# Shaping a nanobody against a peptidoglycan endopeptidase

The starting design is a 122-residue nanobody that sits with all three CDR loops against a Verrucomicrobiales peptidoglycan endopeptidase, possibly just one domain of that enzyme.

Target sequence: MLHNGKAIPPRNAPPQVKRAIAAANSLVNKPYRLGGGHRKHYDSHYDCSGSTSFVLKEAGLLTSTRHSKLFLNYGQKGAGDWISVYAKNGHVFMVICGLRFDTTGSGRRGEGPRWRVDGRNARNFLVRHPTGL

Starting nanobody: QVQLAESGGGLVQAGGSLRLSCAASGRNSRALRMGWFRQAPGKERDFVAGIIVAGGSPYYADSVKGRFTITRDNYKNTLYLQMDSLKPEDTAVYYCKGGFFSVSENSYYRVWGQGTLVTVSS

In silico complex, binder last:
């Protein structure tokens, strides 16, 4: 459920998932920059992998920031029960409780990380998930 | 509340095709994700294919990419798996899985179907 562009965590979500949602909410409307979030954990701009790394690190599900290619082998294969990471060379995004968190929307350029209500073509993505989630 | 029922399994020769269906029944919950998993005898349940309901494109396990196609009829709340070029290693019980949000309970929950057996003979 989205309210004012932020996700309301489900009552029954595990603590790590609640932390991931809170972390994602803190990045909503930050602008996009290639390399954003890679040198600084708390940054003014984020790219796709920087924002994905931020969310997972805040949830305790990742220890170091990764570029999008390095998410191809993150965690376990397939969609998670709560958190899924979709990755390909050049892009990565998340689905948390069925809601997409992504730097790419309907525009041609990255709009920064936020919850997206529109669909996305995921045909060329591999899907991974953090263990147990 | 929501129940998932698979159908379409059966016995087929290698190289053949089958189409699985997963009907979602029940009210007051919104599907956010749906997918297919399979479990071969003596093995763990493995991901096969999935879709994000809100307009997302499907994604596939490497072992089935190019041979299987997942689709969803949003109007009927039915998920399909078209399986082509079947191999004996595709033999498994196939399960439908959905992620649903209940607005009234403010809860996200997951539902499995009971499974449908697919046997591919050589």
């Amino acid at each position: 459920m989205l309210h004012n562009g932020k996700a309301i965590p489900p009552r029954n979500a595990p603590p790590q998932v609640k932390r991931a949602i809170a972390a994602a909410n803190s990045l909503v409307n930050k602008p996009y920059r290639l390399g954003g979030g890679h040198r600084k954990h708390y940054d003014s701009h984020y790219d796709c992998s920087g924002s994905t790394s931020f969310v997972l690190k805040e949830a305790g599900l990742l220890t170091s920031t990764r570029h999008s290619k390095l998410f191809l082998n993150y965690g376990q294969k397939g969609a998670g029960d709560w958190i899924s990471v979709y990755a390909k060379n050049g892009h990565v995004f998340m689905v948390i409780c069925g809601l997409r968190f992504d730097t790419t929307g309907s525009g041609r350029r990255g709009e920064g990380p936020r919850w997206r209500v529109d669909g996305r073509n995921a045909r060329n993505f591999l899907v991974r998930h953090p263990t147990g989630l | 509340q929501v129940q998932l029922a698979e159908s379409g399994g059966g016995l087929v020769q290698a190289g053949g095709s089958l189409r699985l269906s997963c009907a979602a029944s029940g009210r007051n919950s919104r599907a956010l994700r749906m997918g297919w998993f399979r479990q071969a005898p003596g093995k763990e349940r493995d991901f096969v294919a999935g879709i994000i309901v809100a307009g997302g494109s499907p994604y596939y396990a490497d072992s089935v990419k190019g041979r299987f196609t997942i689709t969803r009829d949003n109007y009927k709340n039915t998920l399909y798996l078209q399986m082509d070029s079947l191999k004996p290693e595709d033999t498994a019980v196939y399960y439908c899985k959905g992620g649903f949000f209940s607005v009234s309970e403010n809860s996200y929950y997951r539902v499995w179907g009971q499974g449908t057996l697919v046997t591919v003979s050589s």

Numbering runs sequentially along each chain, not by an antibody scheme. CDR3 lies along the target's Pro10 to Asn12 and Trp82, with the binder's Lys97 and Arg110 forming salt bridges to the target's Asp81. CDR1 meets the target's Gly80, Ser84 and Gly98, while CDR2 rests on its Tyr86, Val95 and Val127.

All structures and outcomes here are computed, and none has been confirmed by experiment. Edits are always in the binder, and each variant is compared with the reference, the best design up to that point.

## CDR3 along the target's N-terminal loop

What happens with p.Phe101Arg and p.Ser107Trp together? Phe101 lies against the target's Met1 and Pro10, and Ser107 against its Asn12. The pair is predicted to destabilize the complex. The variant has no reliable pose, so the cause stays open, though a charged arginine may suit those nonpolar neighbours poorly.

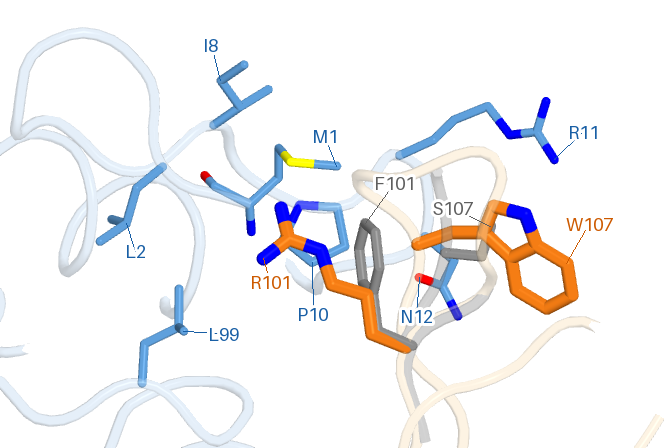
The edits p.Phe101Arg and p.Ser107Trp, laid onto the reference pose near Met1, Pro10 and Asn12, with old side chains gray, new ones orange and target residues blue. In every panel, a dashed line is a polar contact in that particular model; the text counts only contacts that most of the models share.

What does p.Tyr108Asn do? Tyr108 nestles against the target's Pro10, Trp82 and Cys97, and its backbone hydrogen-bonds to Asn12. Predicted affinity falls, and the binder cannot be placed with confidence. A short, polar asparagine probably covers this hydrophobic patch poorly.

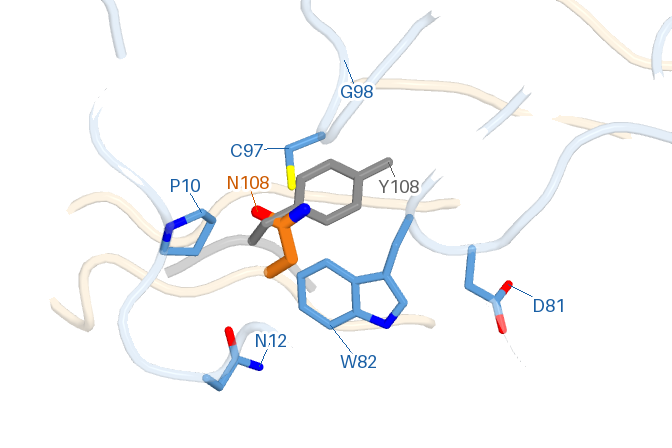
The edit p.Tyr108Asn beside the target's Pro10, Trp82 and Cys97.

How does p.Tyr108His fare alongside p.Arg110Lys? Tyr108 covers that same patch, while Arg110 leans on the target's Trp82 and pairs with its Asp81. The combination is predicted to be harmful, leaving the pose uncertain. Histidine offers less nonpolar surface and lysine lacks arginine's flat guanidinium group, so either could contribute.

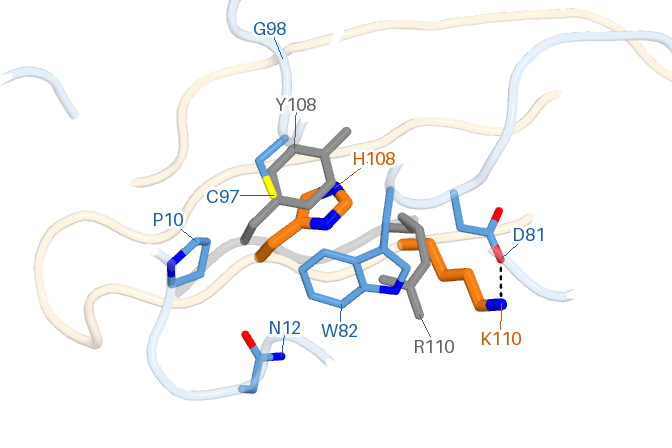
The edits p.Tyr108His and p.Arg110Lys near the target's Asp81, Trp82 and Cys97.

## CDR2 and CDR3 on either side of the site

What follows from p.Ser57Arg with p.Tyr59Trp in CDR2? Ser57 grazes the target's Arg120; Tyr59 hydrogen-bonds to its Tyr86 and lies against that ring and Val127. Predicted affinity falls. No dependable pose emerges, but losing the tyrosine hydroxyl or placing like charges together might explain it.

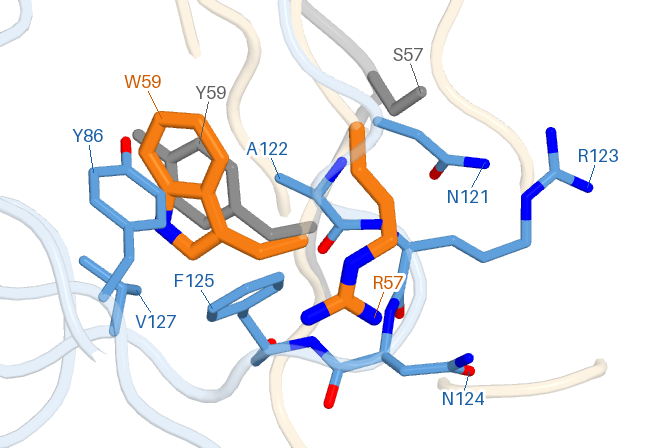
The edits p.Ser57Arg and p.Tyr59Trp, laid onto the reference pose near the target's Tyr86, Arg123 and Val127.

What difference does the added hydroxyl of p.Phe101Tyr make? The original ring touches the target's Met1 and Pro10. This edit is predicted to stabilize the complex, and the variant becomes the reference. Tyr101 keeps the Met1 contact. The binder's Asn106 gains a hydrogen bond to the backbone of the target's Pro9, while its Arg33 loses one to Gly80. The benefit may therefore be indirect, arising from how CDR3 settles.

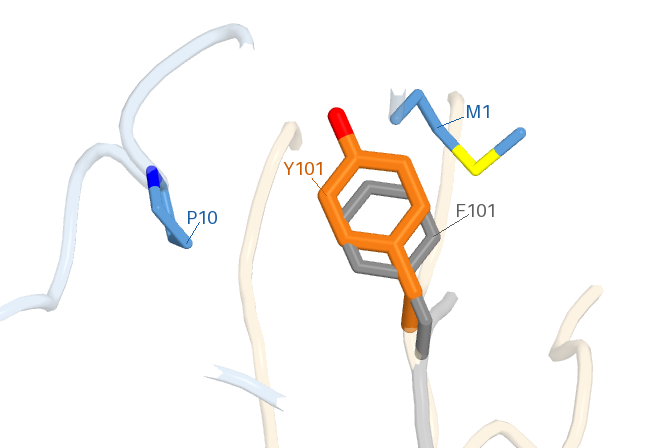
The edit p.Phe101Tyr beside the target's Met1 and Pro10.

What comes of combining p.Ile52Phe, p.Tyr108Leu and p.Tyr109Phe? Ile52 rests on the target's Val95, Tyr108 covers the Trp82 patch, and Tyr109 only brushes Asn12. Together they are predicted to be harmful. Leu108 preserves the tyrosine's contacts, Phe109 has no lasting partner, and Phe52 additionally reaches the target's Tyr86. The pose shifts, however, and the binder's Arg33 lets go of Ser84 and Gly98. The larger residue at 52 may be displacing the binder, though no edit is isolated.

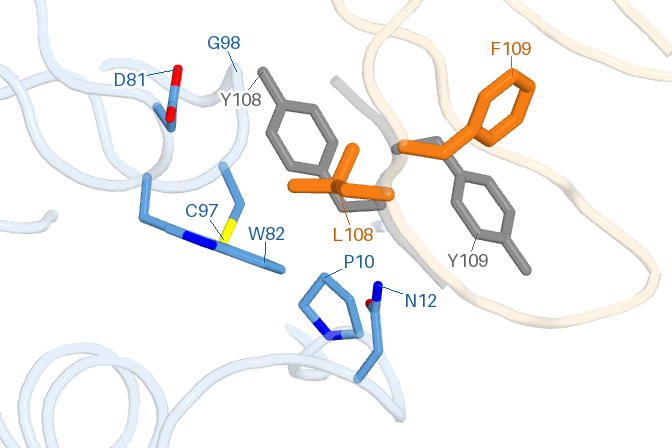
The edits p.Tyr108Leu and p.Tyr109Phe near the target's Pro10, Asn12 and Trp82.

How does CDR2 respond to p.Gly55Arg and p.Ser57Gly? Gly55 skims the target's Val117 to Gly119, and Ser57 now touches its Arg120 and hydrogen-bonds to that residue's backbone. Predicted affinity falls sharply, with no trustworthy pose. Plausibly the new charge is unwelcome near the target's arginines, or removing the serine side chain loosens the loop.

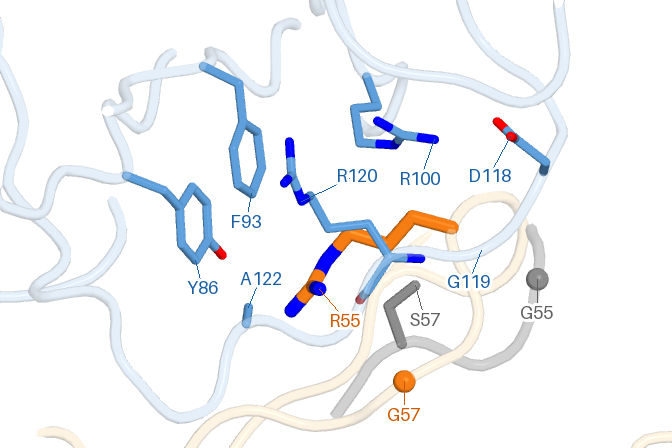
The edits p.Gly55Arg and p.Ser57Gly, laid onto the reference pose near the target's Tyr86, Phe93, Arg100 and Arg120.

What about p.Ala54Met with p.Glu105Trp? Ala54 has only glancing contact with the target's Val117 to Gly119, as does Glu105 with its Arg11. The variant is predicted to destabilize the complex. Met54 reaches the target's Leu99 and Val117, and the Trp105 backbone hydrogen-bonds to Arg11. These added contacts do not explain the loss.

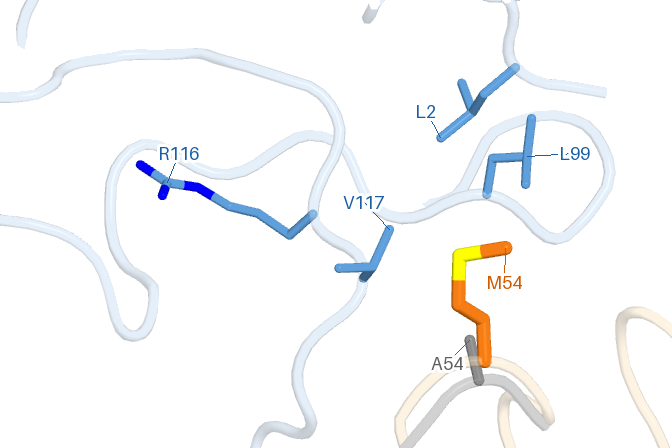
The edit p.Ala54Met near the target's Leu99, Arg116 and Val117.

Where do p.Asn106Glu, p.Tyr108Pro and p.Tyr109His lead? Asn106 hydrogen-bonds to the target's backbone at Pro9 and Arg11, Tyr108 holds the Trp82 patch and Asn12, and Tyr109 grazes Asn12. The set is predicted to be very harmful, and the binder finds no clear placement. Proline is one suspect, since it restricts the backbone and has no amide hydrogen to donate.

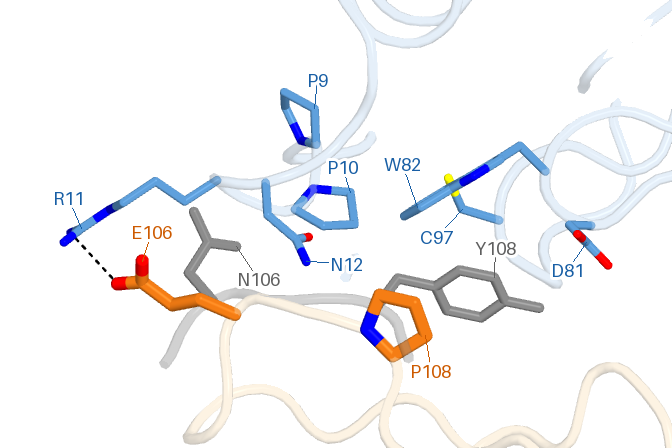
The edits p.Asn106Glu and p.Tyr108Pro along the target's Pro9 to Asn12 and Trp82.

## The surfaces around Val95 and Trp82

What is the effect of p.Gly55Leu with p.Tyr108Met? Gly55 scarcely meets the target's Val117 to Gly119, whereas Tyr108 sits against Pro10, Trp82 and Cys97. Predicted affinity rises, and both edits enter the reference. Met108 retains the tyrosine's contacts, and Leu55 settles onto the target's Tyr86, Phe93 and Val95. The pose shifts, with the binder's Arg33 trading Ser84 and Gly98 for a hydrogen bond to Gly80 and a salt bridge to Asp81. The binder's Ser57 loses its bond to Arg120. Covering more hydrophobic surface is a likely benefit, but the credit cannot be divided.

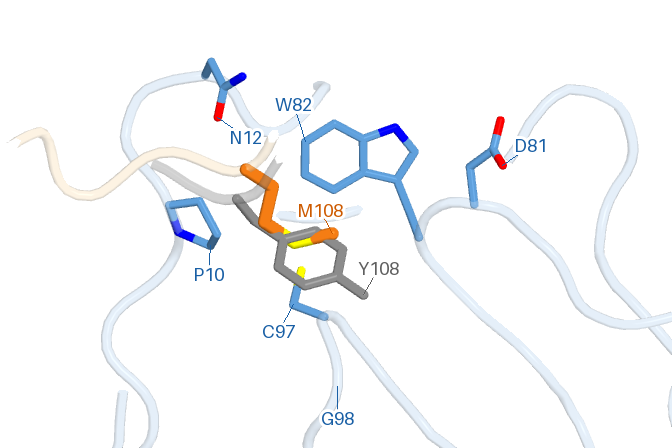
The edit p.Tyr108Met beside the target's Pro10, Trp82 and Cys97.

How does p.Met108His behave by itself? Met108 touches the target's Pro10, Trp82 and Cys97, with its backbone bonded to Asn12. The edit is predicted to be harmful. His108 loses Pro10 while keeping the rest. As with asparagine earlier, a shorter, more polar side chain seems a poorer match for this patch.

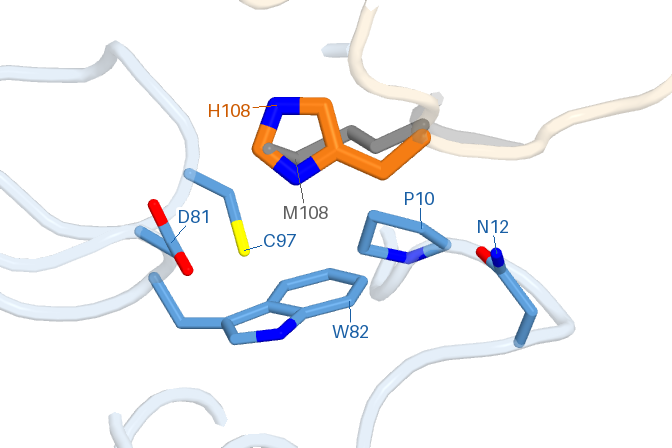
The edit p.Met108His near the target's Pro10, Trp82 and Cys97.

What do p.Ile52Val, p.Ala54Ile and p.Gly99Asn do together? In the current pose, Ile52 only brushes the target's Ala79, Tyr86 and Val95, Ala54 skims its Gly98 and Asp118 to Arg120, and Gly99 has no steady partner. They are predicted to stabilize the complex, and all are carried forward. Val52 now rests on the target's Val95, Ile54 reaches Val95, Leu99 and Asp118, and Asn99 hydrogen-bonds to Asp81. Redistributing bulk in CDR2 may improve the fit, and the new hydrogen bond may help too.

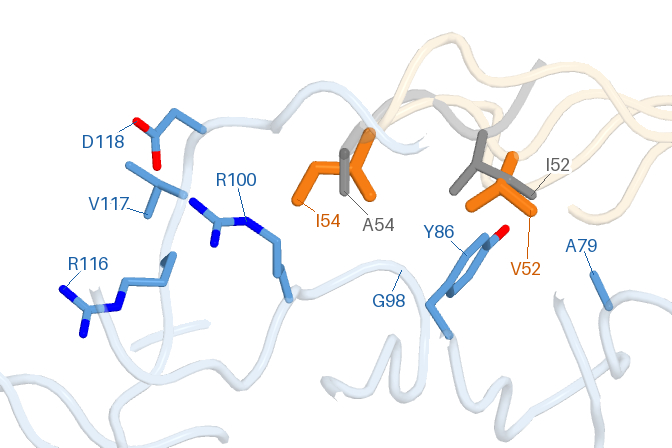
The edits p.Ile52Val and p.Ala54Ile near the target's Tyr86, Gly98, Val117 and Asp118.

## Around Pro10 and Asp81

How do p.Tyr101Leu and p.Ser104Glu turn out? Tyr101 by now lies on the target's Pro10, and Ser104 makes no lasting contact. The pair is predicted to be helpful and joins the reference. Leu101 stays on Pro10, suggesting that an aromatic ring is unnecessary, while Glu104 remains unengaged. Elsewhere, the binder's Leu32 moves from Gly98 to Cys97, and its Leu55 picks up Gly119. These small rearrangements offer no clear explanation for the gain.

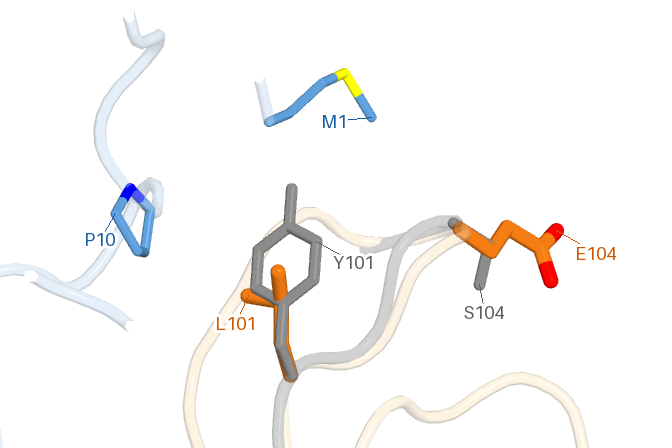
The edits p.Tyr101Leu and p.Ser104Glu with the target's Met1 and Pro10.

What results from p.Asn99His with p.Val103Leu? Asn99 hydrogen-bonds to the target's Asp81, and Val103 has no regular partner. Predicted affinity falls. His99 touches Asp81 without that bond, and Leu103 merely grazes Met1. The binder's Val52, Leu55 and Tyr59 also lose contacts. Asparagine's amide may be better placed than a histidine ring to donate to the carboxylate.

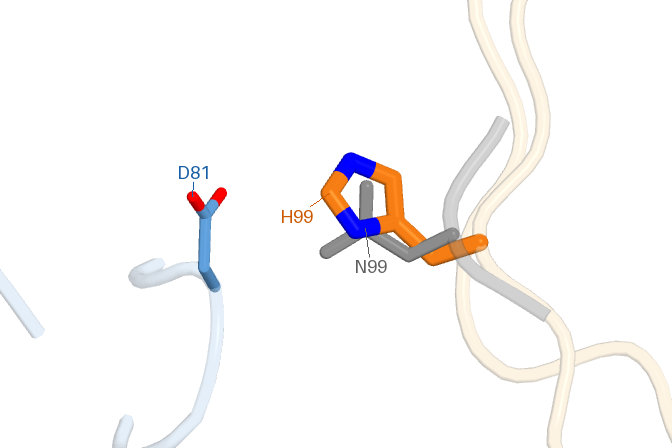
The edit p.Asn99His beside the target's Asp81.

What changes with p.Leu32Tyr, p.Val52Trp and p.Asn99Asp? Leu32 rests on the target's Cys97, Val52 on its Val95, and Asn99 bonds to its Asp81. The variant is predicted to destabilize the complex strongly. Tyr32 and Trp52 both reach Gly98, and Trp52 hydrogen-bonds to Tyr86. But Asp99 disengages, the binder's Arg33 loses its salt bridge to Asp81, and its Ile54 leaves Val95 and Gly98. Repulsion between the aspartates and crowding by tryptophan are both plausible causes.

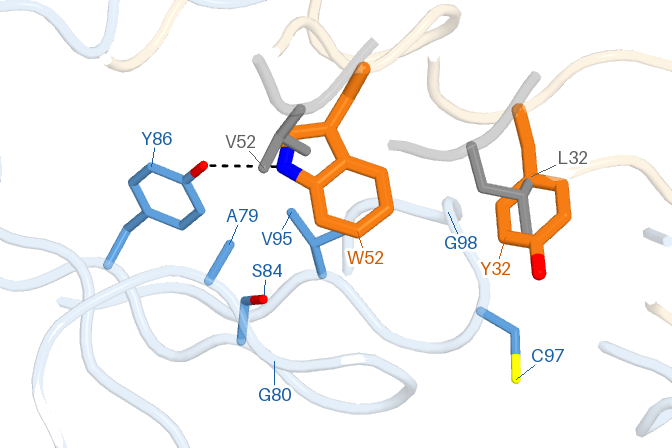
The edits p.Leu32Tyr and p.Val52Trp near the target's Tyr86, Val95, Cys97 and Gly98.

## The rim of the interface

How do p.Asn106Tyr and p.Ser107Val compare with the reference? Asn106 hydrogen-bonds to the target's backbone at Pro9 and Arg11, and Ser107 lightly touches Pro10 to Asn12. The pair is predicted to be harmless but brings no clear gain, so the reference stays. Tyr106 keeps the Arg11 bond, bonds to the Met1 and Ile8 backbones instead of Pro9, and spreads over Pro9 and Pro10. Val107 meets Asn12. Extra contact with a possibly flexible chain end may be worth little.

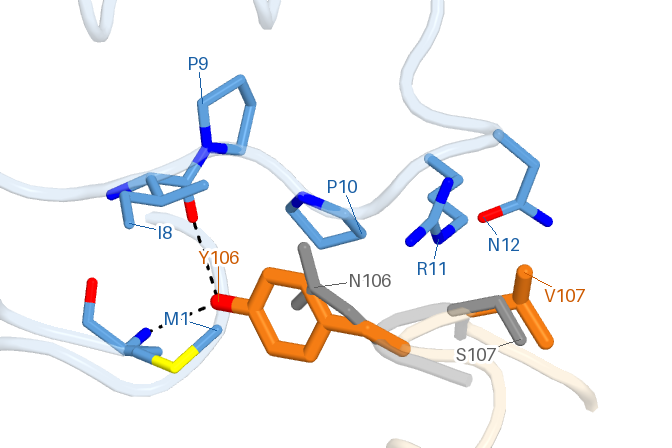
The edits p.Asn106Tyr and p.Ser107Val along the target's Met1 and Ile8 to Asn12.

What does p.Arg30Val do in CDR1? Arg30 only skirts the target's Gly98 and Leu99. Predicted affinity is essentially unchanged, and the edit is not kept. Val30 makes no steady contact, suggesting that this position contributes little.

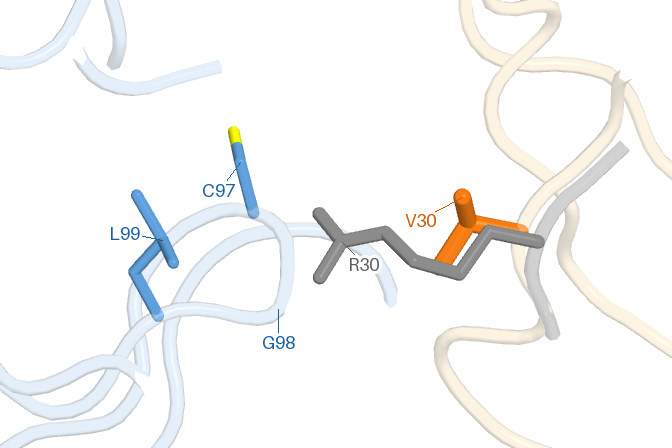
The edit p.Arg30Val near the target's Cys97, Gly98 and Leu99.

## What this target wants from a binder

The best design carries p.Ile52Val, p.Ala54Ile, p.Gly55Leu, p.Gly99Asn, p.Phe101Leu, p.Ser104Glu and p.Tyr108Met. Its interface is modelled with confidence, and its predicted affinity is far above that of the start.

Final nanobody: QVQLAESGGGLVQAGGSLRLSCAASGRNSRALRMGWFRQAPGKERDFVAGIVVILGSPYYADSVKGRFTITRDNYKNTLYLQMDSLKPEDTAVYYCKGNFLSVEENSMYRVWGQGTLVTVSS

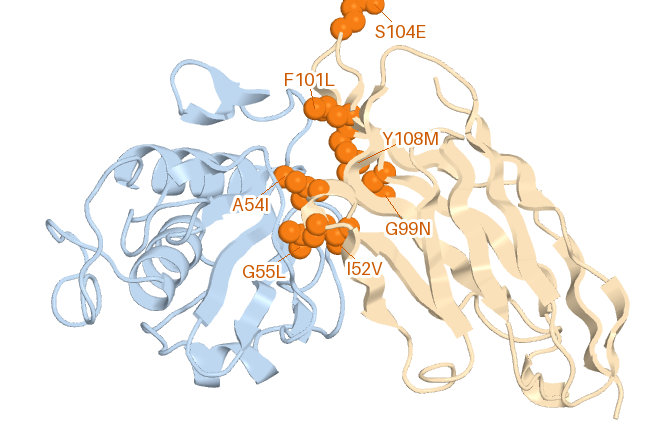
The whole final complex, with the target pale blue, the binder pale orange and side chains that differ from the start as orange spheres.

The predictions favor aliphatic CDR2 side chains over the target's Tyr86, Phe93, Val95 and Leu99: a compact valine at 52, isoleucine at 54 and leucine at 55, with Tyr59 retained against Val127. Around the target's Asp81, they favor positive charges and hydrogen-bond donors, supplied by the binder's Arg33, Lys97, Arg110 and Asn99. In CDR3, they favor leucine at 101 against Pro10 and a long, largely nonpolar side chain such as methionine at 108 against Trp82. Backbone hydrogen bonds from 106 and 108 hold the target's Arg11 and Asn12.

The clearest things to avoid are asparagine and histidine at 108. Aromatic residues at 52, arginine at 55, 57 or 101, histidine or aspartate at 99 and proline at 108 also appear in poorer variants, though always with other edits. Added contacts alone do not ensure a predicted gain, especially if those at Asp81 and Val95 are disturbed.